User: How can a small helical protein grip a surface that mixes greasy side chains, charges and polar backbone groups? The target is the FeMo cofactor biosynthesis protein NifB.

Target sequence: MVLVSIRVAVASNDGKYVNQHFGHAQQFLIFDVDLDGAYEFLELRKNVLSCKGGESNENERMETLKIIKDCDAVVVSRIGQGAANFLVSHGIKPYMIPDFIDNALEKLTKD

Starting 71-residue minibinder: MSEDERLEIKVREMLDRAKELGERGDEESKEEFKEVMAEIFRLAEKIKDGKRSNRLQFEAVVVLVKWFENN

Modelled complex:
């Protein structure tokens, strides 16, 4: 049987809690998560927008997209409707799950 | 002692070393930190009990994130 997994970007600045708003996320923790709930941490990816708040929403979204474009999902504490629509249009499903990361990944795989 | 238990013991020993290296700040310690962390994740992924593996990987991620705050 071929093991099926999804790649998930998690917005967290402490490695414990999903605590970053998508628009201000300074980094993403990248996991491969399989359908039975096992996951593999791949890497931490820094976001180039982390220190400068919003000069251009479209430019910032494109830069973040470059960082997570290989991901199937992104998990954040909050996300605005425009950013959520942008991610969906590029094949990335946004989840708002402000919880401990392990709980958030478990919730994501249960459905 | 199971293989999963042996792996967890090894991972936890290496996590302690990684924390110690992270406190030193010199370039050799930074390079060793990266090598130690890579091995920690490799070993934790070998653990067959998914809950044990996930827990150890989370502990390692916390150490890594904290190190990046200072480096």
């Amino acid at each position: 049987m071929v093991l099926v997994s999804i790649r998930v970007a998690v917005a967290s600045n402490d490695g414990k809690y999903v605590n970053q708003h998508f628009g201000h996320a300074q980094q993403f923790l990248i996991f491969d998560v399989d359908l039975d709930g096992a996951y593999e941490f791949l890497e931490l990816r820094k976001n180039v927008l982390s220190c400068k708040g919003g000069e251009s929403n479209e430019n910032e979204r494109m830069e973040t997209l470059k960082i997570i474009k290989d991901c199937d999902a992104v998990v954040v504490s909050r996300i605005g409707q425009g950013a959520a629509n942008f991610l969906v249009s590029h094949g990335i499903k946004p989840y708002m799950i402000p919880d401990f990361i392990d709980n958030a990944l478990e919730k994501l795989t249960k459905d | 002692m199971s293989e999963d238990e042996r792996l967890e013991i090894k991972v936890r020993e290496m996590l302690d070393r990684a924390k110690e290296l992270g406190e030193r700040g010199d370039e050799e310690s930074k390079e060793e930190f990266k090598e130690v962390m890579a091995e920690i994740f490799r070993l934790a992924e070998k653990i067959k009990d998914g809950k044990r593996s996930n827990r150890l990987q989370f502990e390692a991620v916390v150490v890594l994130v904290k190190w990046f705050e200072n480096n």

Expert: It has to bury nonpolar surface without crowding it, and supply partners for polar groups that lose their water. Every structure and binding change here is computed, with none measured in a lab. The starting design, our initial working design, has no reliably predicted position on NifB.

User: What does V61Y, in binder helix 3, do?

Expert: Predicted affinity is lower. Tyrosine replaces a compact side chain with a bulky ring, but neither version docks convincingly, so contacts cannot explain the loss.

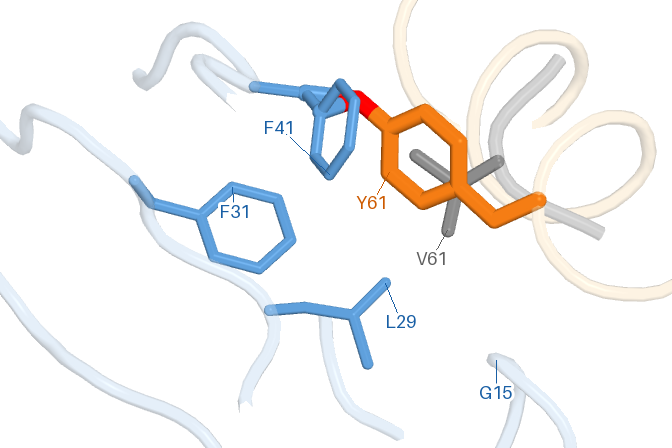
V61Y near target G15, L29, F31 and F41, with the old side chain gray, the new one orange and target residues blue. Here and below, any dashes link polar atoms that lie close in one sampled model; the discussion ignores those that don't recur across predictions.

User: And Q57Y/F68V, on the same helix?

Expert: The pair comes out behind in the prediction. One mutation adds an aromatic ring and the other removes one. Placement remains uncertain, and their effects cannot be separated.

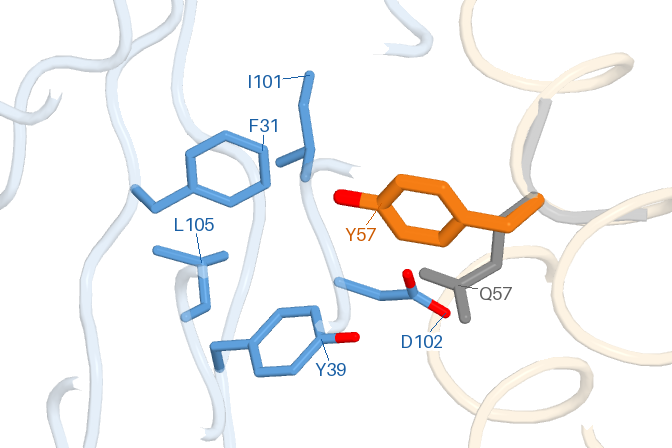
Q57Y, with the old binder overlaid on the new pose, near target F31, Y39, I101, D102 and L105.

User: What about F41M in binder helix 2?

Expert: It is expected to hurt. A rigid ring becomes a flexible chain, with no trustworthy interface to show why that matters. The start remains the working design.

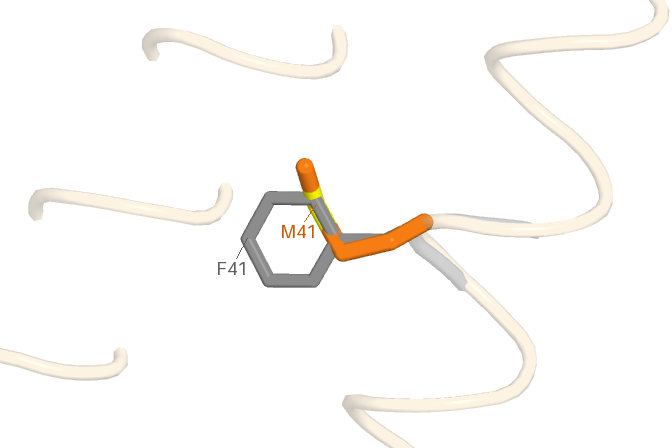
F41M, with the old binder overlaid on the new pose and no target residue near enough to draw.

User: How does E45R/G50H, spanning helices 2 and 3, fare?

Expert: Predicted affinity is far higher, and this becomes the working design. The binder now has a defined position, with its R45 against target E40 and its H50 against target A38, both strand residues. Replacing an acid beside E40 plausibly removes repulsion, while histidine offers contact surface that glycine lacks. This variant alone cannot divide the credit.

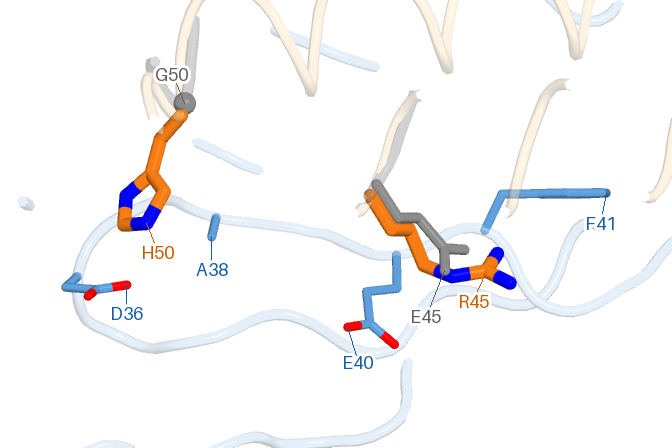
E45R/G50H with target D36, A38, E40 and F41.

User: What happens with N54F/V61F in helix 3?

Expert: It falls far behind in the prediction. In the working design, binder N54 hydrogen-bonds to the backbone of target G37 and Y39, while binder V61 nestles against target L29 and F41. With both phenylalanines, docking becomes unreliable. Lost hydrogen bonds, excess bulk or both could be responsible.

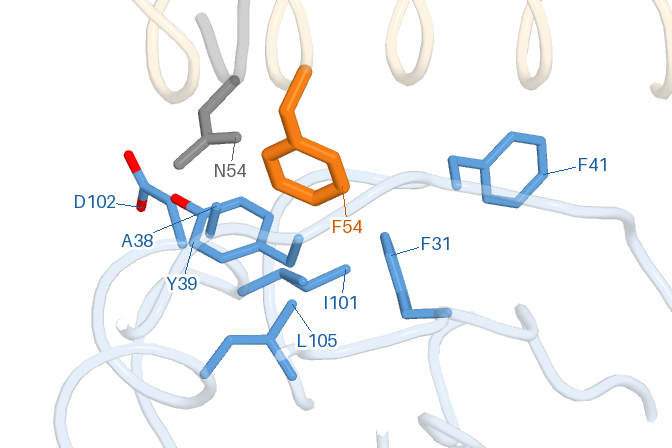
N54F with target F31, A38, Y39, F41, I101, D102 and L105.

User: And E69N, near the end of helix 3?

Expert: This is expected to help, and it joins the working design. The glutamate only grazes target loop residue N13, whereas asparagine hydrogen-bonds to its backbone. An amide can donate a hydrogen bond, which a carboxylate cannot, and that may explain the gain.

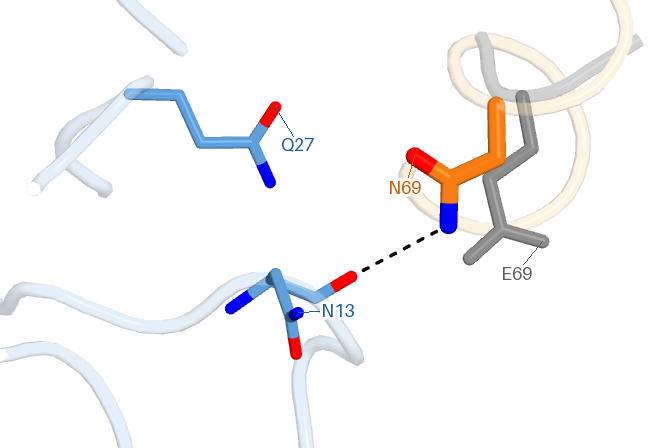
E69N with target N13 and Q27.

User: What does F41W do in helix 2?

Expert: It lowers predicted affinity, so phenylalanine stays. Binder F41 rests against the target's own F41, and tryptophan keeps that partner. The larger ring may fit less well, but the contacts give no clear reason.

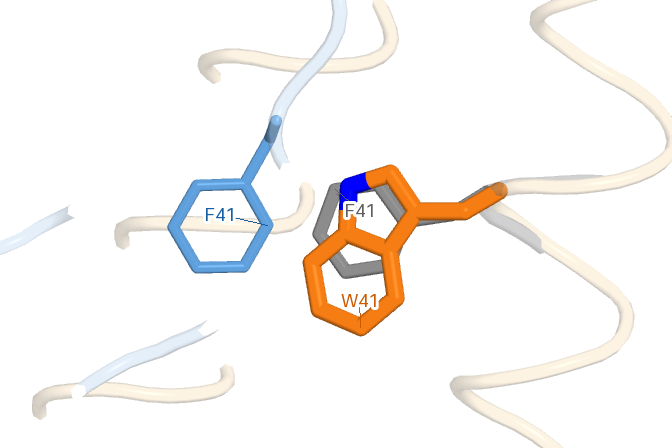
Binder mutation F41W beside target F41.

User: How about V61L in helix 3?

Expert: Predicted affinity is far lower. Leucine retains valine's contacts with target L29 and F41 and also reaches G15. The space probably suits a compact side chain, which would fit the losses in the variants carrying tyrosine or phenylalanine here.

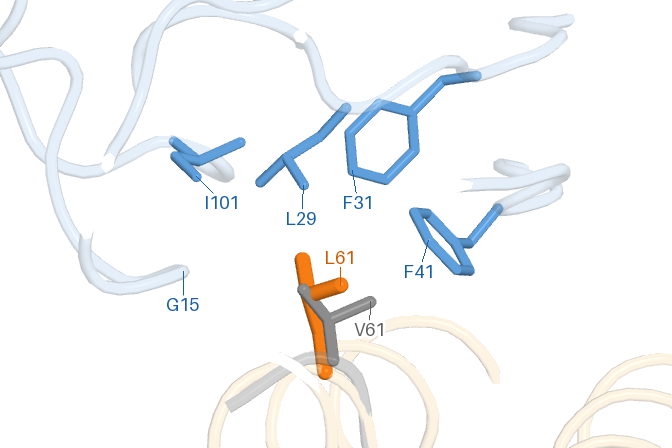
V61L with target G15, L29, F31, F41 and I101.

User: What does R45K change in helix 2?

Expert: The prediction is about level, and the working design keeps arginine. Both side chains lie against target E40 and form a salt bridge with it. Lysine adds a hydrogen bond to the backbone of target F41 without evident benefit, suggesting that either positive residue serves.

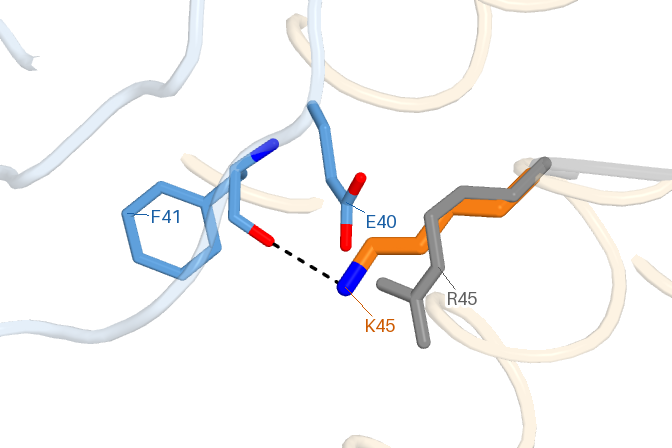
R45K with target E40 and F41.

User: And R45E at that position?

Expert: It comes out far behind in the prediction. Glutamate still touches target E40, but two neighboring negative charges replace the salt bridge. Since binder H50 remains, this isolates position 45 and, together with the lysine result, points to charge as the deciding property.

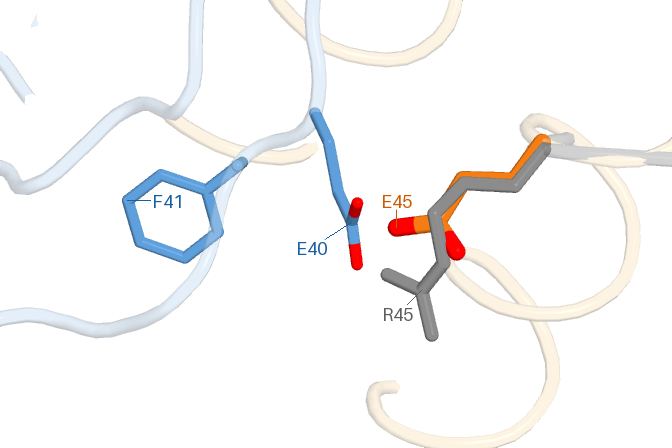
R45E with target E40 and F41.

User: How does Q57R in helix 3 fare?

Expert: It is expected to hurt badly. Binder Q57 hydrogen-bonds to the backbone of target Y39 and F41, and with arginine the binder has no dependable placement. Glutamine's amide can both donate to and accept from an exposed strand, a pairing the longer, donor-only arginine probably cannot reproduce.

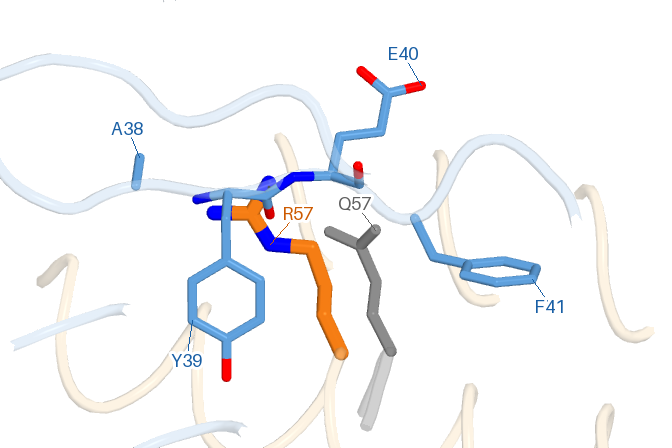
Q57R with target A38, Y39, E40 and F41.

User: What about V65F, further along that helix?

Expert: Predicted affinity drops steeply. Valine touches target D14, G15 and L29, and phenylalanine extends this to N13, Q27 and L44, while binder V61 newly meets target G15. Touching more need not mean fitting better: the ring may crowd the target loop and shift the helix.

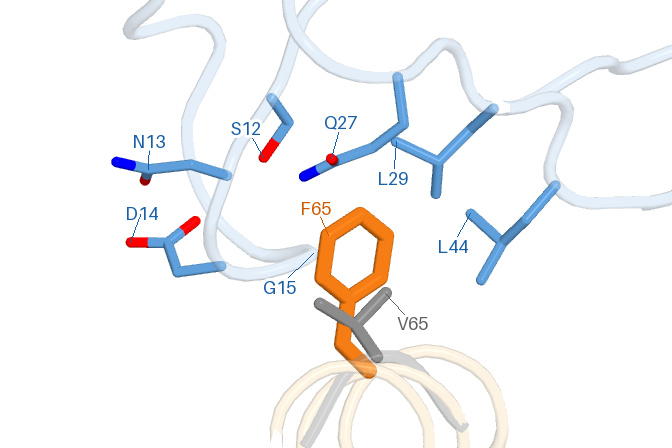
V65F with target S12, N13, D14, G15, Q27, L29 and L44.

User: And H50F/N54I, early in helix 3?

Expert: That variant trails far behind in the prediction. Binder H50's contact with target A38 and N54's bonds to the target backbone give way to an uncertain docking. Isoleucine's side chain cannot hydrogen-bond, a plausible cause, though H50F may contribute too.

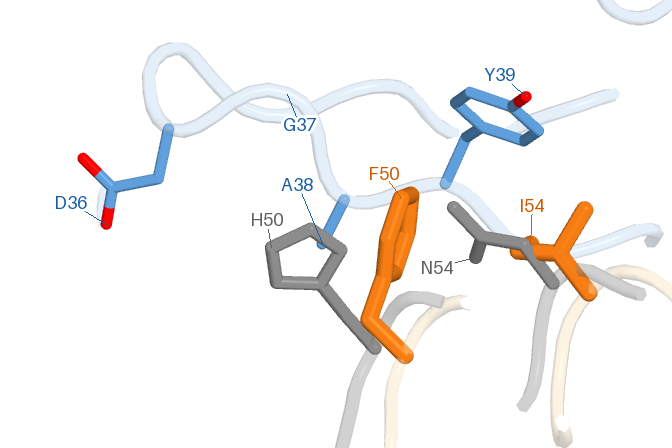
H50F/N54I with target D36, G37, A38 and Y39.

User: What does L64N do in helix 3?

Expert: Predicted affinity is lower. Leucine leans against target F41, which asparagine hardly reaches, although binder V61 gains contact with target G15. A shorter, polar side chain is probably a poorer cover for that aromatic ring.

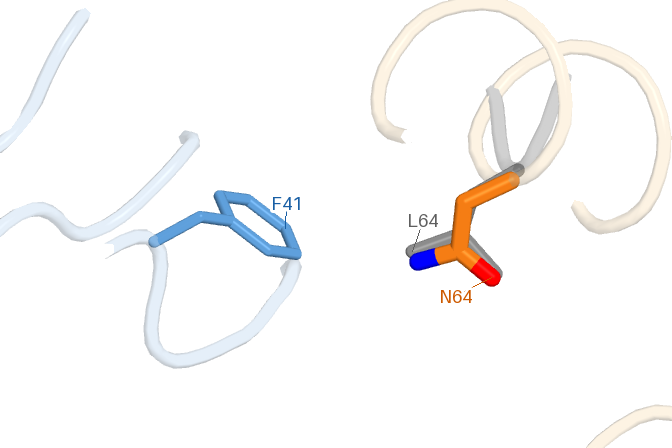
L64N beside target F41.

User: How about F58L, in the middle of that helix?

Expert: It comes out ahead in the prediction and enters the working design. Phenylalanine contacts target F31 and Y39 on the strands, plus I101, D102 and L105. Leucine keeps F31, Y39 and D102. Lost contacts do not themselves explain a gain, but a smaller hydrophobic group may let the helix settle more comfortably.

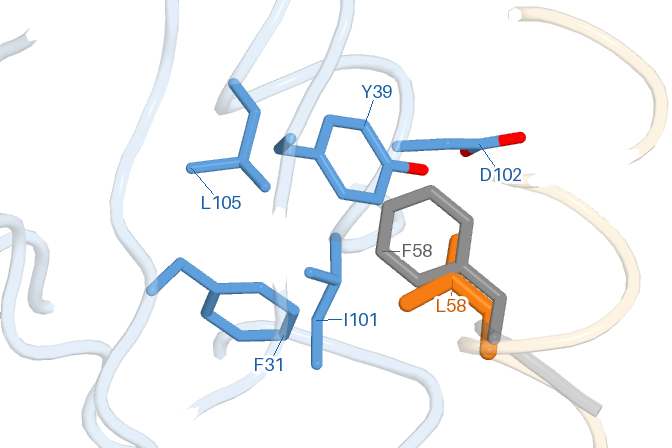
F58L with target F31, Y39, I101, D102 and L105.

User: What happens with N54T, a turn earlier?

Expert: Predicted affinity is much lower, so asparagine stays. Threonine still touches target Y39 but loses the backbone hydrogen bonds to G37 and Y39. This single mutation suggests that the amide's reach and geometry matter beyond mere polarity, consistent with both double variants that replace N54.

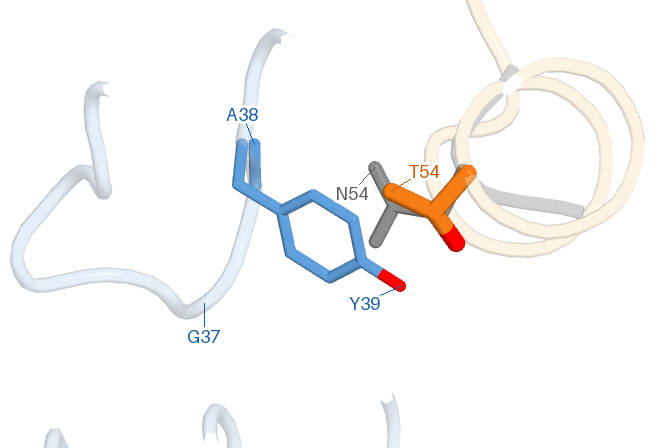
N54T with target G37, A38 and Y39.

User: Which design ranks best overall?

Expert: The one carrying E45R/G50H/F58L/E69N, which has a confidently modelled interface and far higher predicted affinity than the start.

Its sequence: MSEDERLEIKVREMLDRAKELGERGDEESKEEFKEVMAEIFRLARKIKDHKRSNRLQLEAVVVLVKWFNNN

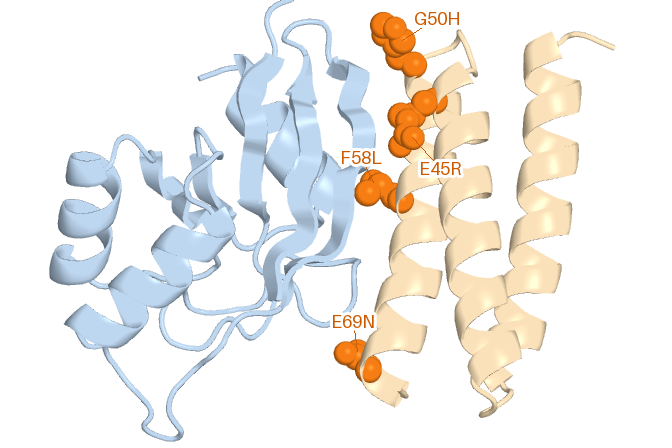
The final complex, with the target pale blue, the binder pale orange and side chains that differ from the start as orange spheres.

User: So what does this target want from a binder?

Expert: The predictions favor polar partners along the target strand from G37 to F41: the amides of binder N54 and Q57 for its backbone, and arginine or lysine at binder position 45 beside target E40. In the final model, R45 touches E40 and hydrogen-bonds to the backbone of target F41. Another amide, binder N69, suits the loop backbone at target N13.

They also favor carefully sized hydrophobic groups: binder L58 against target F31 and Y39, V61 against target L29 and F41, and V65 against target D14 and G15, with binder F41 and L64 covering target F41. Binder H50, V62 and F68 make contacts too, and binder K66 sits near the like charge of target K16, but no variant isolates their roles.

The changes to avoid, according to the predictions, are an acid at binder position 45, loss of the amide at 54 or 57, extra bulk at 61 or 65, a short polar residue at 64, and methionine or tryptophan at 41.